# Redesigning a minibinder for an Olsenella DUF7674 family protein

The target was a DUF7674 family protein from Olsenella.

Target sequence: MLLEVFRSKESELNEGLLGSFPEIKSEFESYVSWQDGMETGAFLTYGDVFRSHVERALTTGDSVFHERTADFIENLFLTGDDYATSVVYVGVLEGLKADCDNEKVRAFLKPVTRKQFEELVY

Starting binder: SILRLLRGRKGAKEFMSALESLESAIRNGRGTDADAERLRRAAEALGLPETQEVYEQAYRSFREAQEAARS

Backbone model:
Amino acid sequence: MLLEVFRSKESELNEGLLGSFPEIKSEFESYVSWQDGMETGAFLTYGDVFRSHVERALTTGDSVFHERTADFIENLFLTGDDYATSVVYVGVLEGLKADCDNEKVRAFLKPVTRKQFEELVY
Amino acid sequence: SILRLLRGRKGAKEFMSALESLESAIRNGRGTDADAERLRRAAEALGLPETQEVYEQAYRSFREAQEAARS
């Protein structure tokens, strides 16, 4: 399968996500329980679980969560890893641009992430 | 790589999500025709030769897994 090449990176991304956002652990574990656990694809876990928490935080005005999100995804972009940056770009930013108030999203993003977000054509 | 090709394309998330879902379903012996159809539609929506080729490979793996499960 095409994605087998990325299996170790999937686990690293999922471990990093739960390490930075322990509060999502229950929903994460429920989401992956019928799949591959910590090896579940990161486009799925970031795209469905993480992004939904980011969107809820925007709705509730949870600025601490936004700042943590901004730092987390900025650091992923700075790694330069093709898989990690694609997960954030395609799995998270695309959805935020489609579904959220773009001014609010842009406002909390760090420089590298913000540039990628602004260059999305939707 | 296909990852770079997909950046900025409408439908990229659905394609990758459908692909990862089908791969997981095959690995865990839980794949259904609906899983494969989701990926087919996602590949069609992108309209790229590269995503069509990925779908065809995944579909072949899906069919092989279904055949093995019958034994």

All structures and binding effects described here were predicted by computation, not measured.

## Arginine 7 to methionine, glycine 11 to asparagine

In a binder loop, Arg7 formed a salt bridge with target Asp82, hydrogen-bonded to Thr85 and Ser86, and lay against Tyr89. Binder Gly11 had no consistent contact. In this binder, the two substitutions reduced predicted binding. The candidate could not be placed reliably, perhaps because methionine cannot replace arginine's polar bonds, though either change could have contributed.

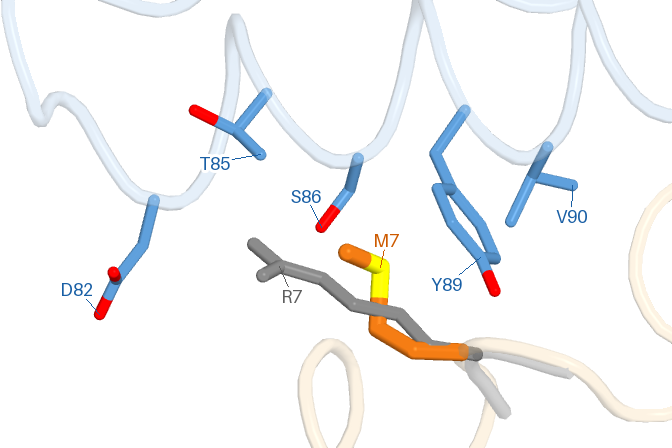
Arginine 7 to methionine near target Asp82 and Ser86, with the old side chain gray, the new one orange and target residues blue. Only one of the repeated predictions is pictured each time, with dashes for its possible hydrogen bonds; a bond that most other predictions lack is treated as absent in the text.

## Arginine 4 to isoleucine

Arg4, in the binder's first helix, rested against target Asp82. The model said isoleucine left the interface about as strong. It touched the same aspartate, suggesting that charge was dispensable here. The starting design remained the incumbent, or best so far.

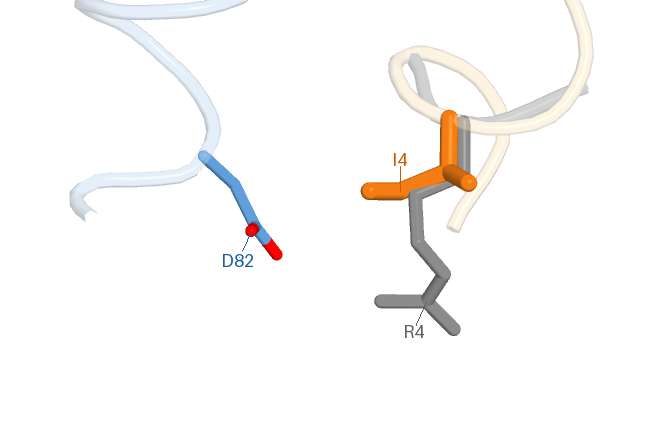
Arginine 4 to isoleucine beside target Asp82.

## Glutamate 20 to lysine

Glu20, in the binder's second helix, hydrogen-bonded to target Tyr83 and the backbone of Phe43 and Leu44, close to negatively charged Glu10. Engineered into the incumbent, lysine greatly loosened predicted binding. No reliable arrangement emerged. Lysine's inability to accept hydrogen bonds may have outweighed any attraction to Glu10.

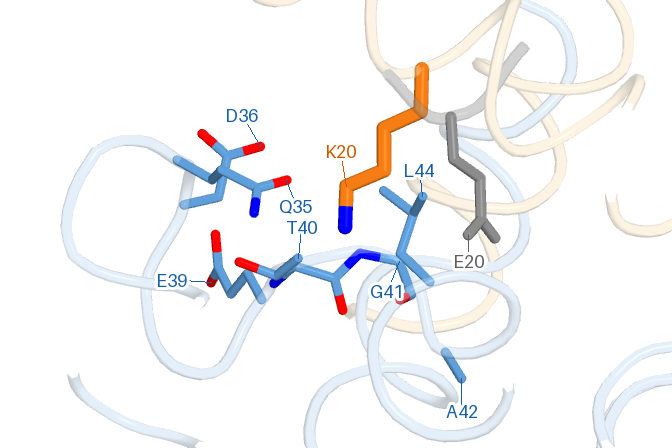
Glutamate 20 to lysine, overlaid on the earlier pose near target Gly41 and Leu44.

## Leucine 3 to valine

The binder's first-helix Leu3 nestled among target Phe6, Phe43, Tyr83 and Ser86. Following the change to valine, the target was expected to be bound about as well as by the incumbent. Valine lost Phe6, and a few contacts elsewhere disappeared, but the remaining packing apparently sufficed. Leucine stayed.

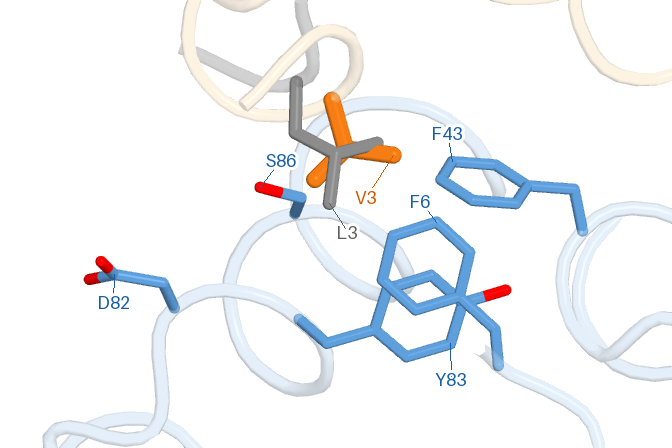
Leucine 3 to valine among target Phe6, Phe43 and Tyr83.

## Leucine 19 to phenylalanine

Leu19, in the binder's second helix, touched target Leu3. Phenylalanine here boosted predicted binding, and this candidate became the incumbent. The ring kept that contact and reached target Val5. Extra hydrophobic burial plausibly outweighed the packing lost by binder Glu20 and Glu23.

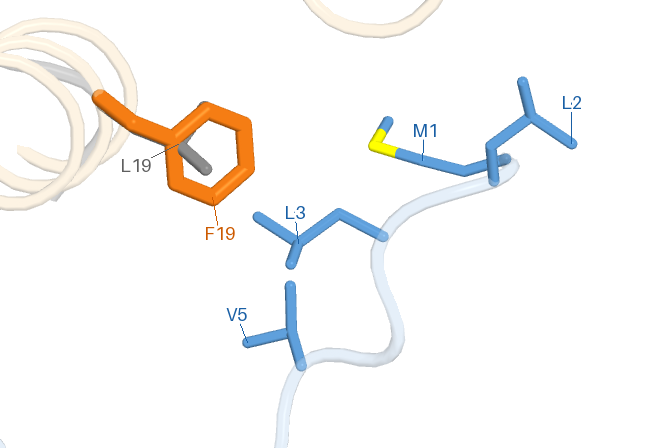
Leucine 19 to phenylalanine beside target Leu3 and Val5.

## Lysine 10 to glutamate, phenylalanine 19 to tryptophan

The binder's loop residue Lys10 lay against target Tyr122, while its Phe19 met target Leu3 and Val5. According to the model, the pair of substitutions weakened the interface. Glutamate had no consistent partner, and tryptophan traded Val5 for target Leu2. Either loss could have mattered.

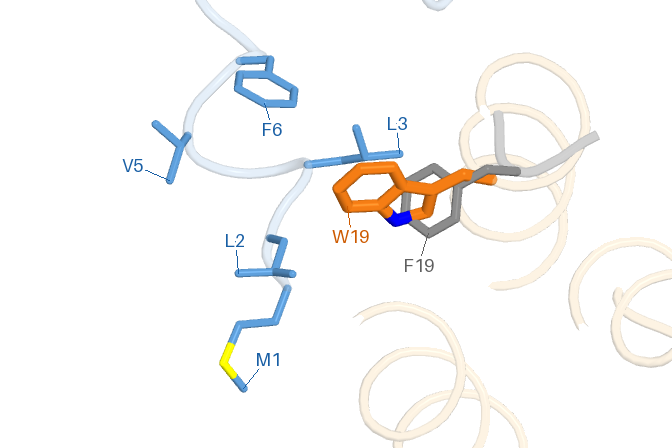
Phenylalanine 19 to tryptophan near target Leu2, Leu3 and Val5.

## Asparagine 28 to histidine

At the end of the binder's second helix, Asn28 hydrogen-bonded to target Asp36. Built into the incumbent, histidine loosened predicted binding. It kept that bond and added packing and a backbone hydrogen bond with target Gln35, so the contacts did not explain the decline.

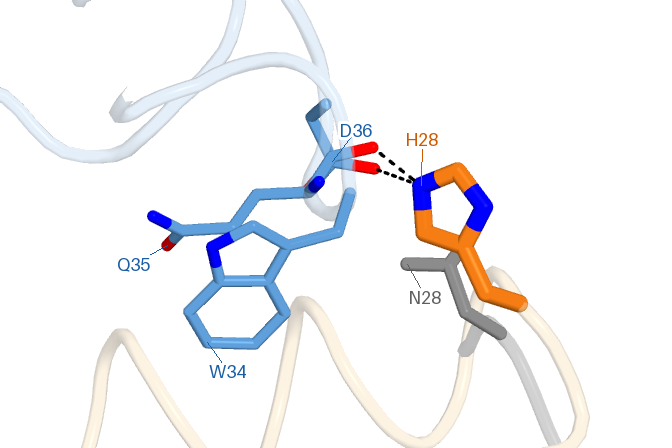
Asparagine 28 to histidine beside target Gln35 and Asp36.

## Lysine 10 to glutamate

This candidate changed only binder Lys10, the neighbor of target Tyr122. With glutamate there, the target was expected to be bound less well. Glutamate only grazed the tyrosine, suggesting that lysine's longer, positive side chain suited the ring better. This substitution alone could account for the earlier pair's decline.

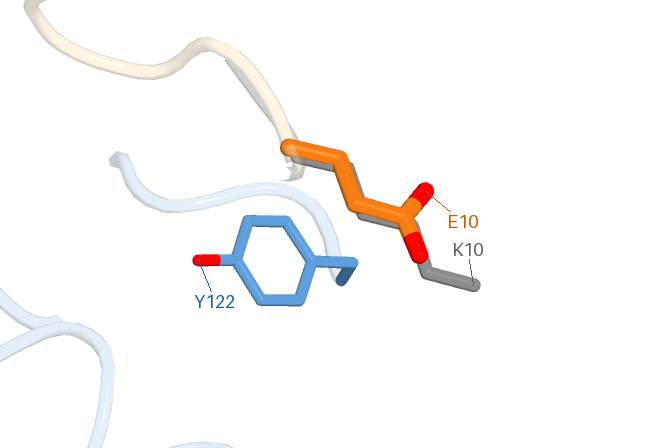
Lysine 10 to glutamate beside target Tyr122.

## Arginine 7 to methionine

Binder Arg7 still hydrogen-bonded to target Thr85, Ser86 and the Asp82 backbone, and touched Tyr89. In this binder, methionine alone sharply reduced predicted binding. The complex again had no dependable pose, suggesting that arginine's polar tip anchored the loop.

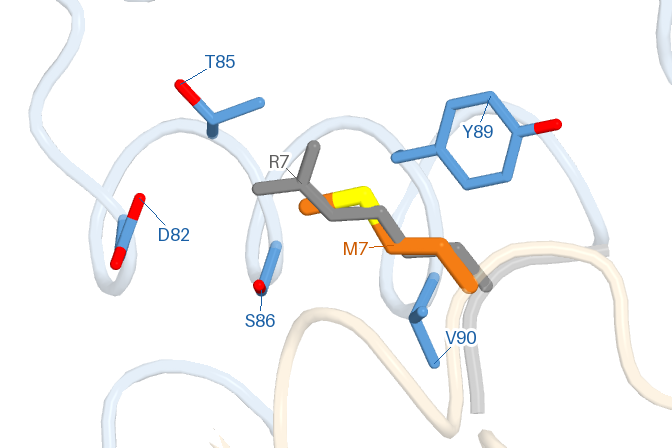
Arginine 7 to methionine near target Asp82, Thr85 and Ser86.

## Arginine 27 to phenylalanine, arginine 30 to tyrosine

Binder Arg27 formed a salt bridge with target Asp36, and Arg30, in the binder's following loop, hydrogen-bonded to the target's Trp34 backbone. The model said the two aromatic replacements weakened the interface. Phenylalanine met target Leu3 and Arg7, while tyrosine merely brushed Trp34 and Gln35. The new packing apparently did not repay the lost polar bonds.

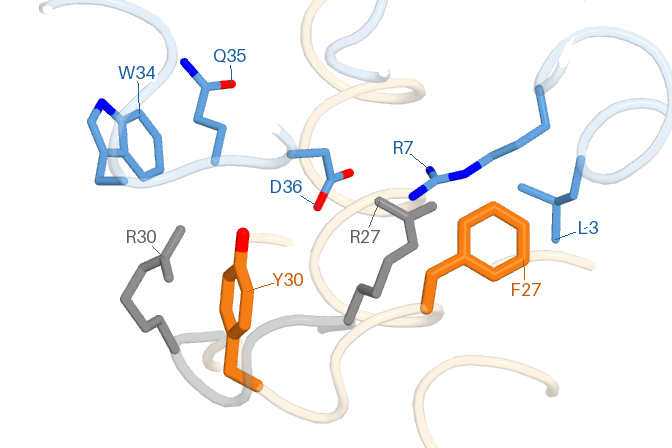
Arginine 27 to phenylalanine and arginine 30 to tyrosine near target Trp34 and Asp36.

## Glutamate 20 to tryptophan, glutamine 57 to methionine

Binder Glu20 bonded to the target backbone at Phe43 and Leu44, and fourth-helix Gln57 touched target Met1. Introduced together, the substitutions loosened modelled binding. Tryptophan covered the same patch without hydrogen bonds, and methionine hardly reached Met1. The missing bonds were a plausible cause, although packing elsewhere also suffered.

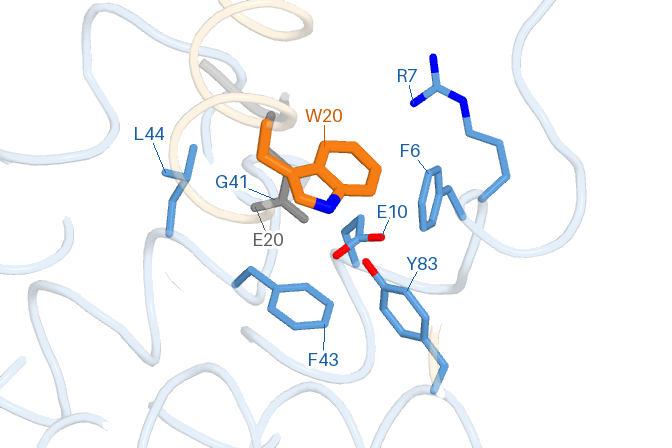
Glutamate 20 to tryptophan near target Glu10, Phe43 and Leu44.

## Lysine 13 to phenylalanine, alanine 58 to leucine

Lys13, in the binder's second helix, lay on target Gly47 and Val90, near positively charged Arg51. The binder's fourth-helix Ala58 had no regular partner. Following both substitutions, the target was predicted to be bound better, and both were kept.

Phenylalanine covered target Gly47, Val90 and Gly91, while leucine reached target Leu3. Glycines leave room for a flat ring, and removing lysine probably eased repulsion, but this candidate did not separate the two substitutions.

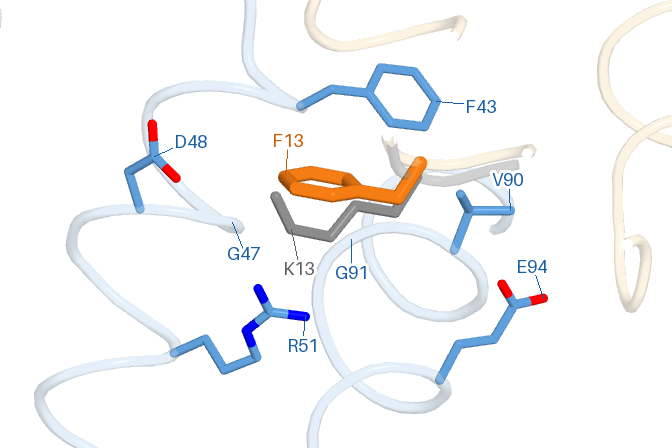
Lysine 13 to phenylalanine near target Gly47, Arg51, Val90 and Gly91.

## Arginine 9 to isoleucine, phenylalanine 13 to leucine

The binder's loop residue Arg9 skimmed target Glu94 and Tyr122, while its Phe13 occupied the glycine patch. In this binder, replacing both greatly reduced predicted binding. With no trustworthy pose, the cause was uncertain, though losing both a ring and a charge near Glu94 may have contributed.

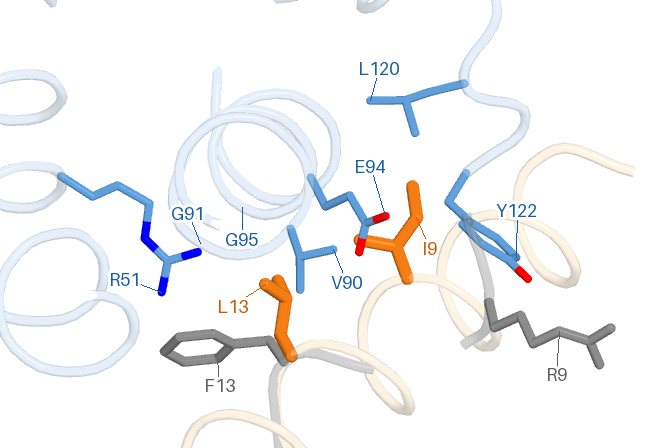
Arginine 9 to isoleucine and phenylalanine 13 to leucine, overlaid on the earlier pose near target Val90 and Glu94.

## Phenylalanine 13 to leucine

Here only binder Phe13, on target Gly47, Val90 and Gly91, changed. The model indicated that leucine weakened the interface. It gained target Phe43 but lost Gly47, so it probably spanned the patch less well. The milder decline implied that replacing binder Arg9 had added to the previous loss.

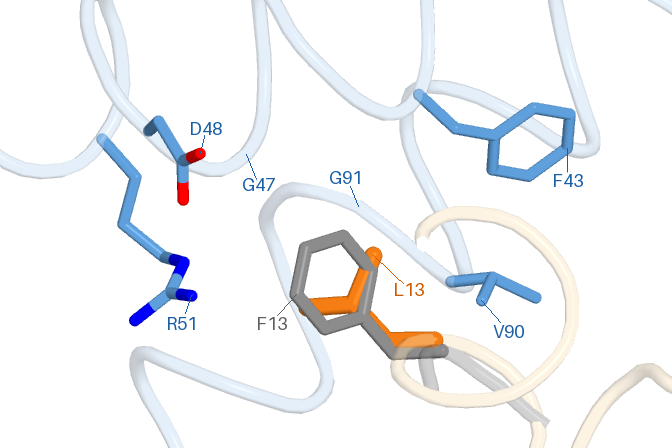
Phenylalanine 13 to leucine near target Phe43, Gly47 and Val90.

## Arginine 7 to leucine, glutamate 23 to lysine

Binder Arg7 hydrogen-bonded to target Thr85 and Ser86, while second-helix Glu23 sat near target Glu10. Engineered into the incumbent, these substitutions severely loosened predicted binding. Leucine touched target Ser86 and Tyr89 without hydrogen bonds, and lysine found no lasting partner. Given the methionine result, losing arginine was the likelier cause.

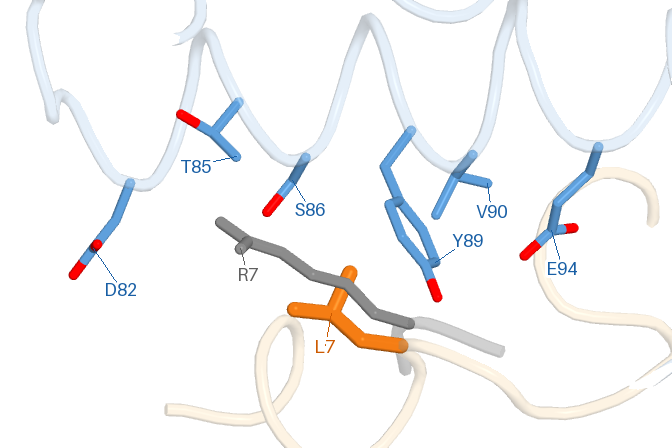
Arginine 7 to leucine near target Thr85, Ser86 and Tyr89.

## Phenylalanine 13 to tyrosine, leucine 58 to tyrosine

Binder Phe13 covered the glycine patch, and binder Leu58 touched target Leu3. With tyrosine at both, the target was expected to be bound worse than by the incumbent. Tyr13 kept the packing and hydrogen-bonded to target Asp48 and the Phe43 backbone, while binder Tyr58 only grazed target Met1 and Glu4. Burying a hydroxyl or losing leucine's contact may have outweighed the new bonds.

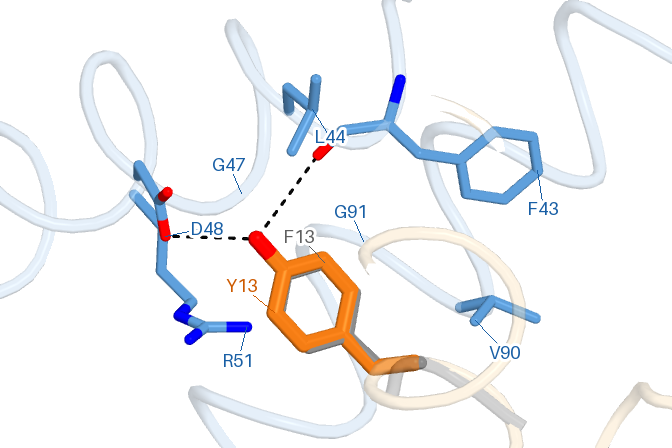
Phenylalanine 13 to tyrosine near target Phe43, Gly47 and Asp48.

## Serine 24 to valine, asparagine 28 to arginine

Ser24 and Asn28, in the binder's second helix, both hydrogen-bonded to target Asp36. Replacing the pair reduced predicted binding. Valine leaned on target Gln35, and arginine made only glancing contact with that loop. Losing both bonds to Asp36 was the likely cost.

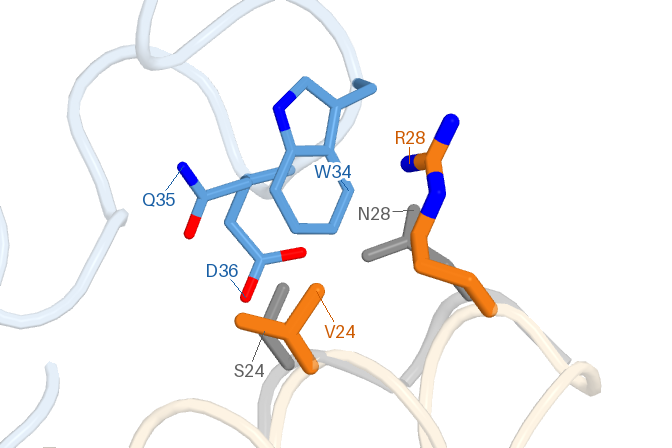
Serine 24 to valine and asparagine 28 to arginine beside target Gln35 and Asp36.

## Glutamate 20 to glutamine, asparagine 28 to histidine

Binder Glu20 bonded to target Tyr83 and the backbone from Ala42 to Leu44, but still faced Glu10's like charge. Binder Asn28 bonded to target Asp36. The model said the two substitutions greatly strengthened the interface, and both entered the incumbent.

Glutamine kept the bonds to Tyr83 and Phe43 and added one to Glu10, apparently turning repulsion into attraction. Histidine again engaged target Gln35 and Asp36. Because histidine alone had fared worse in an earlier incumbent, glutamine probably drove the gain, though it was never tried alone.

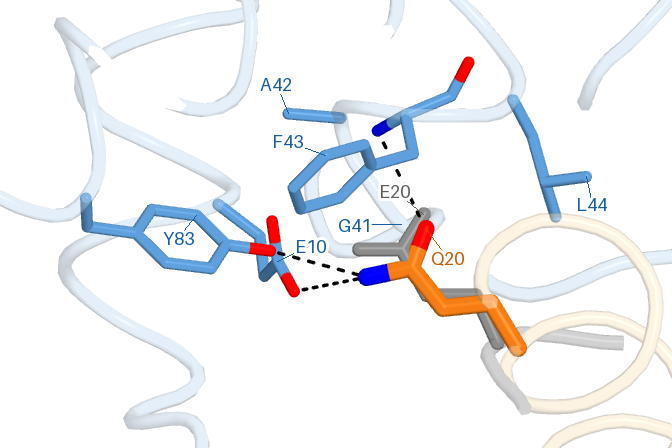
Glutamate 20 to glutamine near target Glu10, Phe43 and Tyr83.

## Phenylalanine 19 to leucine, leucine 58 to alanine

Binder Phe19 now touched only target Leu3, and binder Leu58 had no consistent contact. Following both reversions, the target was expected to be bound about as well, and the incumbent stayed. Leucine still met target Leu3, and alanine brushed Met1. The larger residues seemed dispensable by then, pointing to binder Phe13 as the more useful half of its pairing with Leu58.

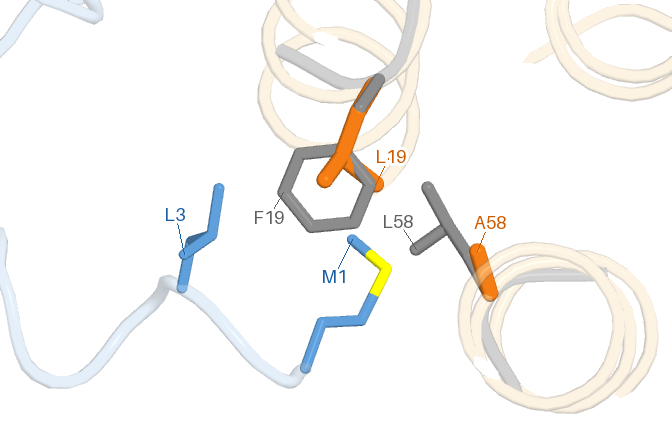
Phenylalanine 19 to leucine and leucine 58 to alanine near target Met1 and Leu3.

## The final design and what this target wants

The best design carried lysine 13 to phenylalanine, leucine 19 to phenylalanine, glutamate 20 to glutamine, asparagine 28 to histidine and alanine 58 to leucine. It was predicted to bind far better than the start, with a confidently modelled interface.

Final binder: SILRLLRGRKGAFEFMSAFQSLESAIRHGRGTDADAERLRRAAEALGLPETQEVYEQLYRSFREAQEAARS

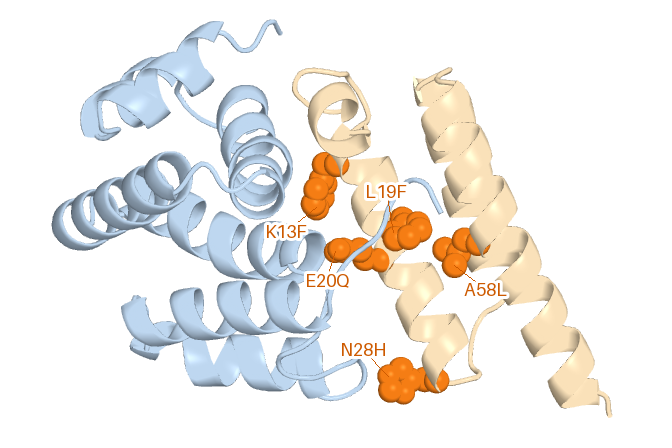
The final complex, with the target pale blue, the binder pale orange and side chains that differ from the start as orange spheres.

The predictions favored three main binder anchors. Position 7 needed arginine to bond with the target around Asp82 and Ser86. Position 13 did best with phenylalanine across target Gly47, Val90 and Gly91. Position 20 appeared best served by glutamine, a neutral hydrogen-bond partner for target Glu10, Tyr83 and the Phe43 backbone.

Around these, the predictions favored hydrophobic residues at binder positions 3 and 19, positive ones at 9 and 10, and polar partners for target Asp36 at 24, 27 and 28. They argued against hydrophobic replacements at 7, leucine at 13, charge reversals at 10 or 20, and trading bonds to Asp36 for packing alone.